The target is UPF0237 protein ENN33_10635 from Ignavibacteria, possibly one domain of it. The binder is a nanobody, and both chains are numbered sequentially as shown.

Target sequence: MEKFPADDSTPASNELAEGRVIITSFGLNEPGIVAAITKSLSEAKCDIQDISQKLMEEFFTMIMIVDITNSPKDFKELQQELKEVAEKLNIKIYLQHEDVFRMMHRL
Starting nanobody: QVQLVESGGGLVQAGGSLRLSCAASGFTFEYWIEAWYRQAPGKEREWVAAIQTWNGYTKYADSVKGRFTISRDNAKNTVYLQMNSLKPEDTAVYYCYVFTRGEYWGQGTQVTVSA

The site is a largely nonpolar patch on the target's strands (Thr24, Phe26, Gly27, Leu28, Met56, Phe59, Phe60, Thr61), with Lys92 and Tyr94 alongside. Loop residues Glu57, Glu58, Asn90 and Ile91 border it, as do Met104 and His105 from a helix. Nobody has measured binding here: every structure and every effect below comes from a prediction model.

Each mutant is compared with the parent, the best design so far, and becomes the new parent only if its modelled interaction is stronger.

### Mutant 1: positions 33, 58 and 99

The replacements are Ile33 to Leu (CDR1), Thr58 to Asn (CDR2) and Phe99 to Trp (CDR3). In the parent, Ile33 sits against target Gly27, Leu28 and Phe59, Phe99 covers Met56 and Phe59, and Thr58 only grazes Leu28. Does the larger ring help?

Prediction: the modelled interaction gets weaker, and the parent stays. The binder shifts, leaving Leu33 on Met56, Trp99 on Ser52, Gln53, Lys54 and Ile63, and Asn58 without a steady partner. Trp is bulkier than Phe and may not fit the same spot.

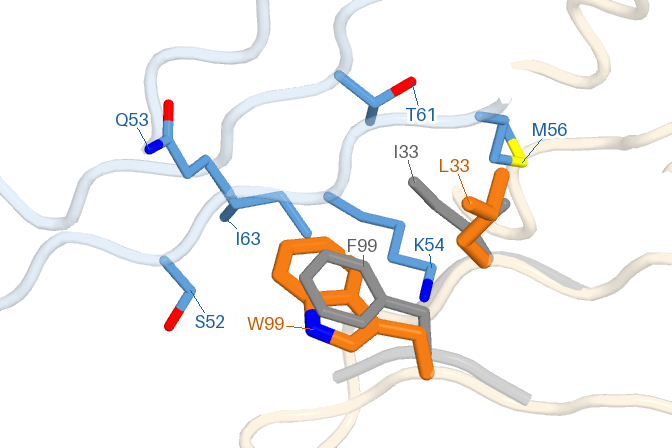
Ile33 to Leu and Phe99 to Trp, old side chains gray, new ones orange, target residues Ser52, Gln53, Lys54, Met56, Thr61 and Ile63 blue, with the old binder laid onto the new pose. Only one of the repeated predictions is pictured each time, with dashes for its possible hydrogen bonds; the text goes by what most predictions agree on, which may be fewer bonds.

### Mutant 2: positions 33 and 101

Ile33, on target Gly27, Leu28 and Phe59, is changed to Val. In CDR3, Arg101, which has only a slight contact with His105, is changed to Leu. What follows?

Prediction: the modelled interaction is about as strong as before, so the parent stays. Val33 keeps all three contacts, plausibly because it is nonpolar and close to Ile in size. Leu101 reaches Thr24 and Phe26, while Lys59 loses its packing against target Glu30.

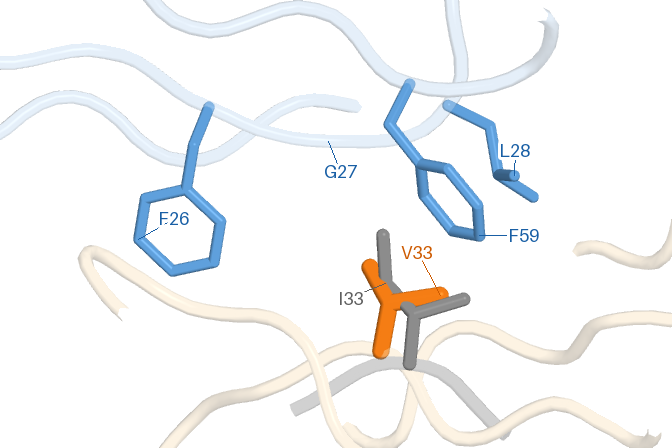
Ile33 to Val, with target residues Phe26, Gly27, Leu28 and Phe59.

### Mutant 3: positions 50 and 99

Ala50 in CDR2 touches target Leu28; Phe99 covers Met56 and Phe59. The replacements are Ala50 to Phe and Phe99 to Met. Both new side chains are nonpolar, so is the patch still satisfied?

Prediction: weaker, in the model's view, and the parent is kept. The binder takes a different pose, with Phe50 on Phe59 and Met99 on Thr24, Phe26, Thr61 and Ile63. These contacts look reasonable and do not explain the loss.

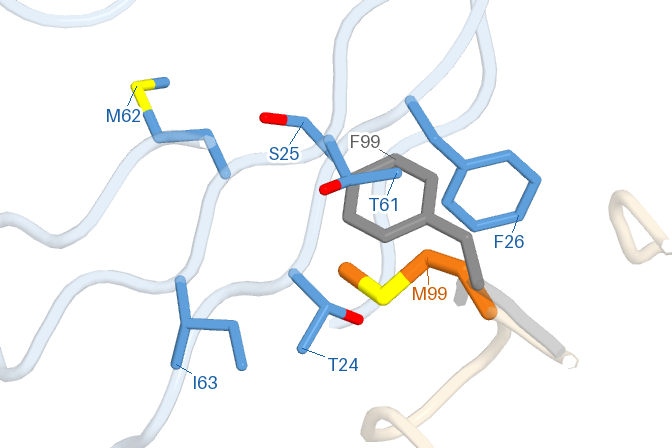
Phe99 to Met, with target residues Thr24, Ser25, Phe26, Thr61, Met62 and Ile63, and the old binder laid onto the new pose.

### Mutant 4: positions 31, 50 and 52

Three replacements come together: Tyr31 to Ser, Ala50 to Pro and Gln52 to Arg. Tyr31 lies on target Lys92 and Ala50 on Leu28, while Gln52 touches Leu28 and hydrogen-bonds to the backbone of Leu28 and Asn90. Can the interface absorb all three?

Prediction: there is little change in the modelled interaction, and the parent stays. The pose, however, is different. Ser31 has only light contact with Phe26 and Lys92, Pro50 meets Met56 and Phe59, and Arg52 lies on Leu28 and Phe59. New nonpolar contacts may offset the lost hydrogen bonds.

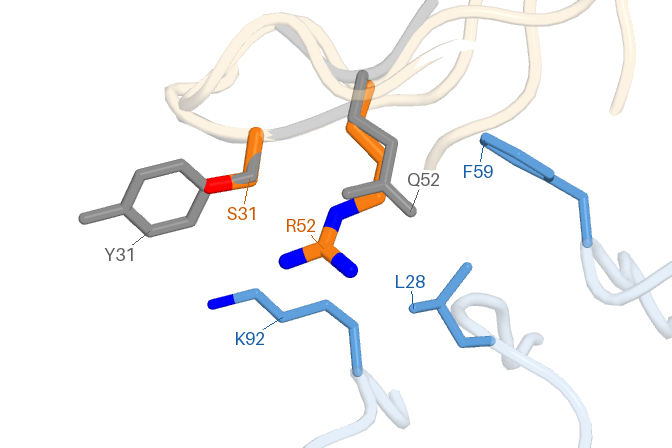
Gln52 to Arg and Tyr31 to Ser, with target residues Leu28, Phe59 and Lys92, and the old binder laid onto the new pose.

### Mutant 5: positions 54 and 103

Trp54 in CDR2 spans target Phe26, Ile91 and Lys92; Glu103 in CDR3 rests on Met56. The replacements are Trp54 to Phe and Glu103 to Asp. Is a smaller ring enough?

Prediction: the modelled interaction gets much weaker, so the parent stays. The model finds no placement it trusts, leaving no contacts to read. Phe is smaller than Trp and may cover too little of the surface.

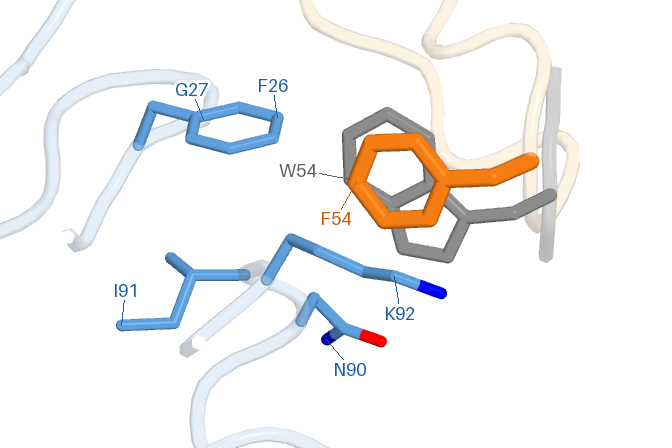
Trp54 to Phe, with target residues Phe26, Gly27, Asn90, Ile91 and Lys92.

### Mutant 6: positions 59 and 99

Lys59 in CDR2 forms salt bridges with target Glu30 and Glu58, hydrogen-bonds to the backbone of Asn29 and touches Leu28. Phe99 covers Met56 and Phe59. What if both become Pro?

Prediction: much weaker; the parent is retained. Again no reliable pose emerges. Pro carries no charge to answer the two glutamates, a likely part of the cost, though the change at 99 may matter as much.

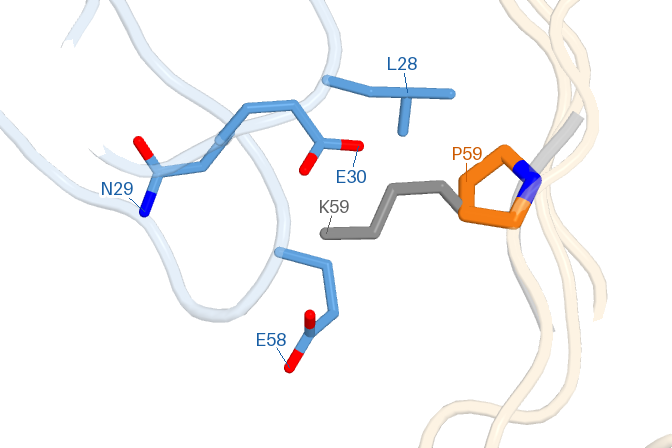
Lys59 to Pro, with target residues Leu28, Asn29, Glu30 and Glu58, and the variant laid onto the earlier design's pose.

### Mutant 7: positions 54 and 59

Here both residues become Tyr: Trp54, on target Phe26, Ile91 and Lys92, and Lys59, the partner of Glu30 and Glu58. Can Tyr stand in for either?

Prediction: the modelled interaction becomes much weaker, and the parent stays. The binder is not placed with confidence. Tyr is aromatic but smaller than Trp, and it lacks the positive charge of Lys; the pair cannot be separated.

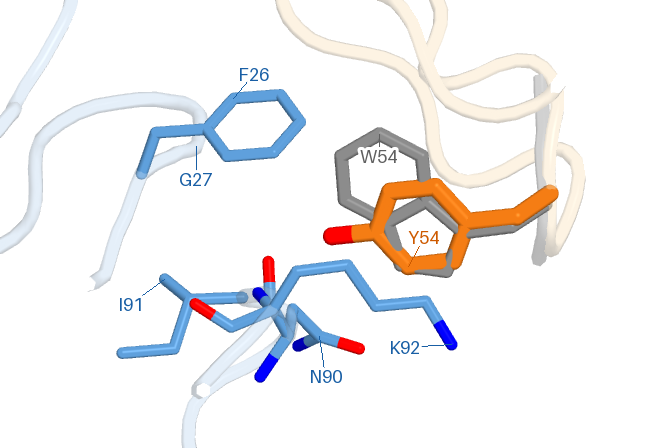
Trp54 to Tyr, with target residues Phe26, Gly27, Asn90, Ile91 and Lys92, and the variant laid onto the earlier design's pose.

### Mutant 8: positions 57, 97 and 99

Tyr57 in CDR2 touches target Leu28 and Asn90 and hydrogen-bonds to Glu30. Tyr97 sits on Phe59, and Phe99 on Met56 and Phe59. The replacements are Tyr57 to Phe, Tyr97 to Trp and Phe99 to Ser. Which way does this go?

Prediction: the parent survives, as the modelled interaction gets much weaker and no dependable pose is found. Small, polar Ser is probably a poor match for Met56 and Phe59, but the other two changes may contribute.

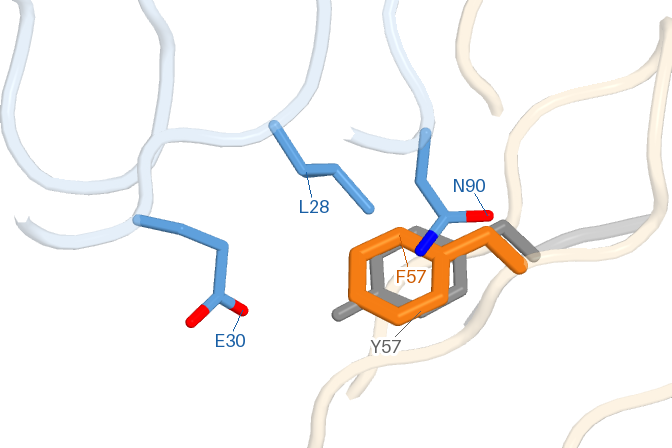
Tyr57 to Phe, with target residues Leu28, Glu30 and Asn90.

### Mutant 9: positions 31 and 32

Tyr31 in CDR1 lies on target Lys92, and its neighbor Trp32 has no steady contact. The replacements are Tyr31 to Asp and Trp32 to Lys. Is an acid better than a ring here?

Prediction: the modelled interaction gets stronger, and this mutant becomes the parent. Asp31 forms a salt bridge with Lys92, hydrogen-bonds to Tyr94 and touches Phe26; Lys32 only brushes Phe26. Phe29 gains Tyr94, while Lys59 loses packing on Glu30 and Glu103 leaves Met56. Opposite charges at 31 and Lys92 likely help.

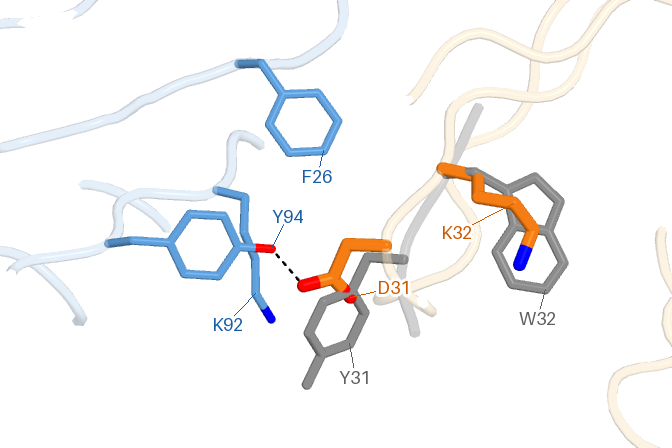
Tyr31 to Asp and Trp32 to Lys, with target residues Phe26, Lys92 and Tyr94.

### Mutant 10: positions 50 and 97

In the new parent, Ala50 touches target Leu28 and Tyr97 touches Phe59. The replacements are Ala50 to Tyr and Tyr97 to Phe. Does a hydroxyl matter more at one position than the other?

Prediction: a weaker modelled interaction, so the parent stays. Both new residues keep their old partners. Binder Tyr37 gains contact and a hydrogen bond with Glu58, and Arg45 a salt bridge with Glu57, but Phe29 loses Tyr94 and Gln52 loses Leu28. This mixed balance does not explain the result.

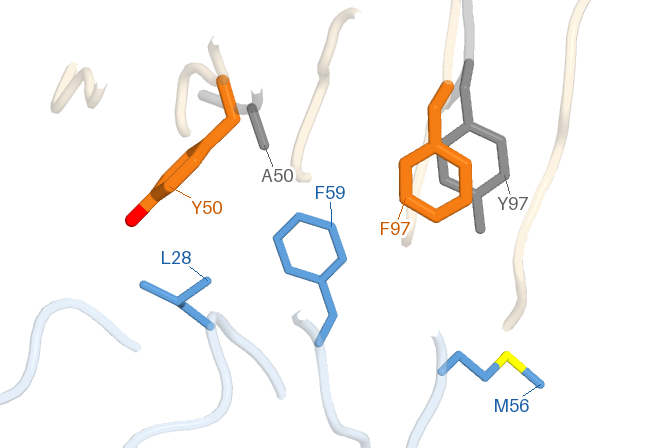
Ala50 to Tyr and Tyr97 to Phe, with target residues Leu28, Met56 and Phe59.

### Mutant 11: positions 31 and 99

Asp31 holds target Lys92 by a salt bridge, hydrogen-bonds to Tyr94 and touches Phe26; Phe99 covers Phe26 and Met56. The replacements are Asp31 back to Tyr and Phe99 to Gly. How much is lost?

Prediction: a great deal. The modelled interaction gets much weaker, and the parent stays. Tyr31 touches Phe26, Lys92 and Tyr94 without a salt bridge, and Gly99 has no steady contact. Gly has no side chain to cover the nonpolar surface, a probable contributor.

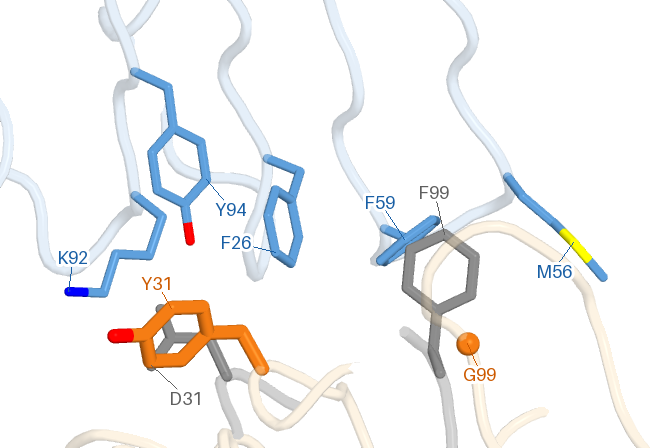
Asp31 to Tyr and Phe99 to Gly, with target residues Phe26, Met56, Phe59, Lys92 and Tyr94.

### Mutant 12: positions 29 and 57

Phe29 in CDR1 rests on target Tyr94. Tyr57 touches Leu28 and Asn90 and hydrogen-bonds to Glu30. The replacements are Phe29 to Tyr and Tyr57 to His. Do these rings substitute well?

Prediction: the modelled interaction weakens, and the parent is kept. In a different pose, Tyr29 meets Met104 and His57 meets Phe59. His is smaller than Tyr and may not replace its contacts, though the change at 29 is not ruled out.

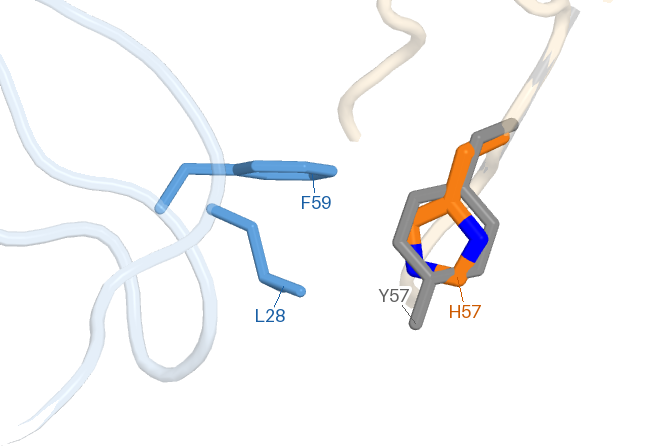
Tyr57 to His, with target residues Leu28 and Phe59, and the old binder laid onto the new pose.

### Mutant 13: positions 50, 101 and 103

Ala50 touches target Leu28, Arg101 has no steady contact, and Glu103 lightly meets Met56. The replacements are Ala50 to Phe, Arg101 to Leu and Glu103 to Ser. Phe50 has been seen before, in other company; what happens now?

Prediction: the modelled interaction gets stronger, giving a new parent. Phe50 spans Leu28 and Phe59, Leu101 lightly meets Thr24, Phe26 and Thr61, and Ser103 stays near Met56. Tyr37 gains Glu57 and Glu58, while Trp47 loses Glu58 and Gln52 loses Leu28. A large nonpolar ring plausibly suits Leu28 and Phe59, but no single replacement can be credited.

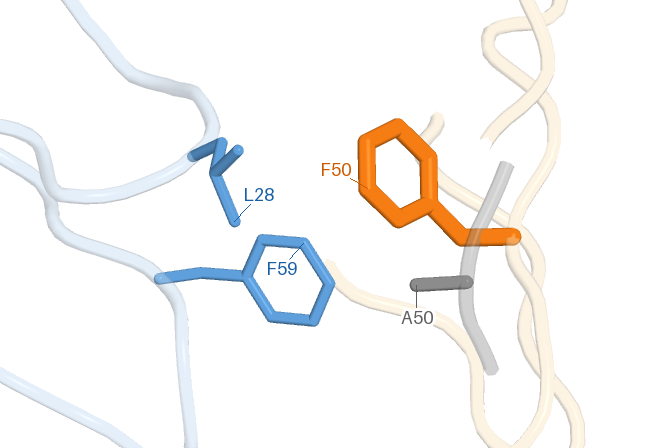
Ala50 to Phe, with target residues Leu28 and Phe59.

### Mutant 14: positions 31 and 57

Asp31 pairs with target Lys92 and hydrogen-bonds to Tyr94; Tyr57 now touches Asn90. The replacements are Asp31 to Glu and Tyr57 to Lys. Is keeping the negative charge at 31 sufficient?

Prediction: no; the modelled interaction gets much weaker, and the parent stays. The pose shifts. Glu31 still touches Lys92 and hydrogen-bonds to Tyr94, but the salt bridge is gone. Lys57 moves to Leu28, and Tyr37 loses Glu57 and Glu58. The longer Glu may place its charge less well.

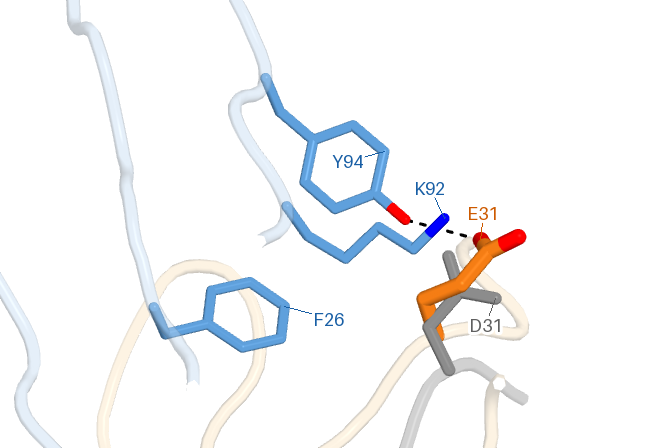
Asp31 to Glu, with target residues Phe26, Lys92 and Tyr94.

### Mutant 15: positions 55 and 57

Two CDR2 residues meet target Asn90: Asn55 through a hydrogen bond and Tyr57 by contact. The replacements are Asn55 to Ser and Tyr57 to Gln. Can smaller polar groups do the job?

Prediction: the parent stays, for the modelled interaction is much weaker. Ser55 has no steady partner and Gln57 turns to Leu28. Tyr37 loses Glu58 and Tyr97 loses Glu57, despite new contacts from Trp47, Phe50 and Gln52. Ser is shorter than Asn and may not reach Asn90.

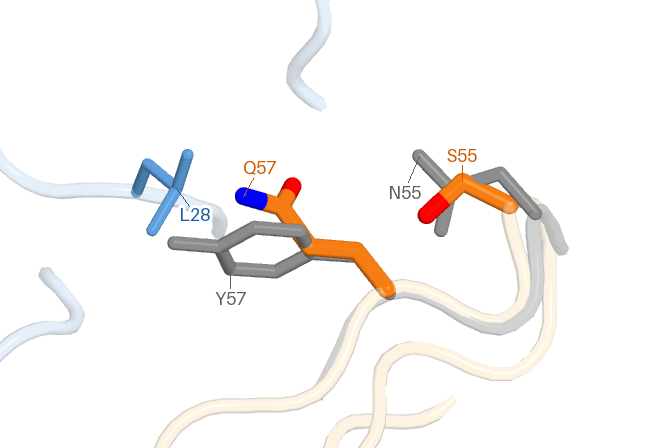
Tyr57 to Gln and Asn55 to Ser, with target residue Leu28, and the old binder laid onto the new pose.

### Mutant 16: positions 57 and 99

Tyr57 touches target Asn90, and Phe99 now covers Phe26, Met56, Phe59, Phe60 and Thr61. The replacements are Tyr57 to Arg and Phe99 to Gly. Could a new charge make up for a missing ring?

Prediction: it does not appear to. The modelled interaction gets much weaker, and the parent stays. Arg57 gains a salt bridge with Glu30 and touches Leu28, but Gly99 contacts nothing steadily and the pose shifts. The bare Gly probably leaves the nonpolar cluster uncovered.

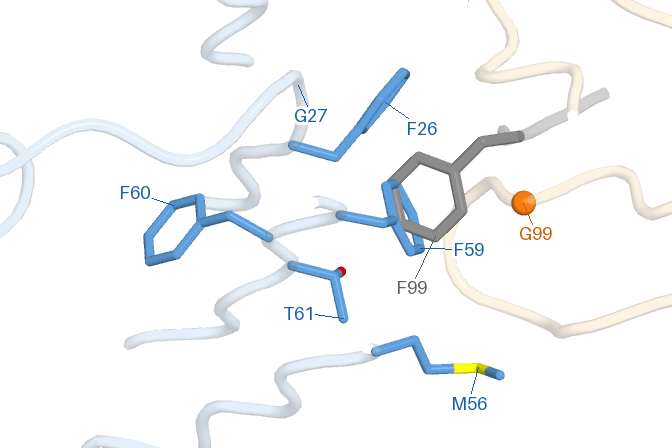
Phe99 to Gly, with target residues Phe26, Gly27, Met56, Phe59, Phe60 and Thr61.

### Mutant 17: positions 99 and 100

Phe99 covers the same five target residues, and Thr100 grazes Phe26. The replacements are Phe99 to Met and Thr100 to Ser. Met99 has also appeared before, beside Phe50; does it fare differently in this parent?

Prediction: yes, the modelled interaction gets stronger, and the parent changes again. Met99 touches only Phe26 and Phe59, but Ser100 sits on Phe26 and its backbone hydrogen-bonds to Thr61, while Leu101 gains Thr24. Met remains nonpolar, which suits the patch; the two replacements' shares are unknown.

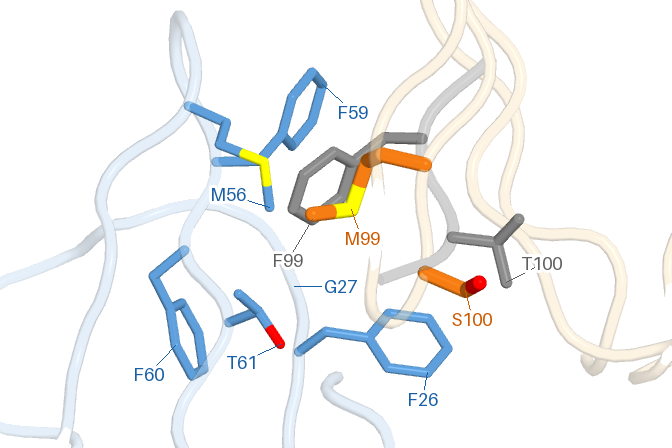
Phe99 to Met and Thr100 to Ser, with target residues Phe26, Gly27, Met56, Phe59, Phe60 and Thr61.

### Mutant 18: positions 29 and 30

Phe29 lies on target Met104 and His105, while the binder's Glu30 has no steady contact. The replacements are Phe29 to Glu and Glu30 to Pro. Does the interface need that ring?

Prediction: hardly, it seems. The modelled interaction is about unchanged, and the parent stays. Neither Glu29 nor Pro30 has a steady contact, so Phe29's contacts may contribute little.

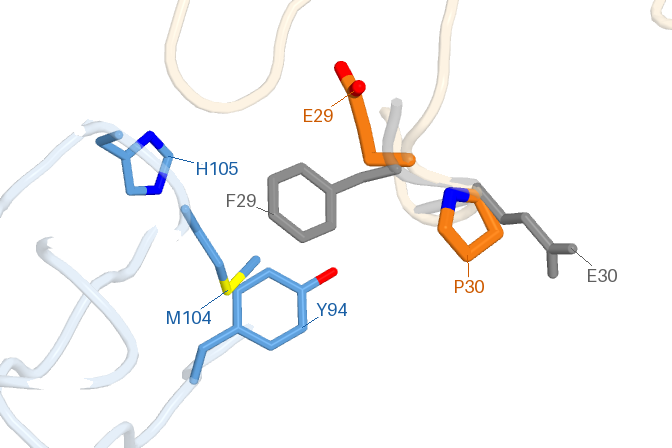
Phe29 to Glu and Glu30 to Pro, with target residues Tyr94, Met104 and His105.

### The final design and what the target wants

The best design is mutant 17, whose modelled interaction is much stronger than that of the starting nanobody.

Final nanobody: QVQLVESGGGLVQAGGSLRLSCAASGFTFEDKIEAWYRQAPGKEREWVAFIQTWNGYTKYADSVKGRFTISRDNAKNTVYLQMNSLKPEDTAVYYCYVMSLGSYWGQGTQVTVSA

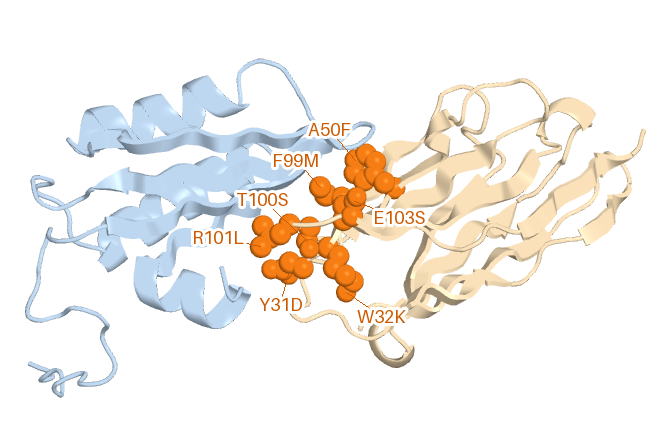
The whole final complex, target pale blue and binder pale orange, with side chains that differ from the start as orange spheres.

The predictions favor a nonpolar CDR3 side chain at 99 over the strand patch. Phe and Met both serve, Met only in the later parent; Gly, Ser and Pro appear in much weaker mutants, and Trp in a weaker one. At 50, Phe can bridge target Leu28 and Phe59, but its value depends on its companions. At 33, Ile or Val looks safer than Leu.

Facing Lys92 and Tyr94, Asp at 31 is favored; Glu did not match it in the one combination tried. Trp at 54 seems worth keeping over Phe or Tyr, as does Tyr at 57, where every replacement came with a loss. Asn at 55 supplies a hydrogen bond to Asn90. Lys59 met the target's glutamates at the start, and exchanging it for Pro or Tyr accompanied large losses.

Position 29 looks more tolerant, since losing its ring alongside a change at 30 cost almost nothing. Because every mutant carried several replacements, these are leanings rather than proofs. What to avoid, on this evidence, is uncovering the nonpolar patch, shrinking Trp54, or giving up the charge partner of Lys92.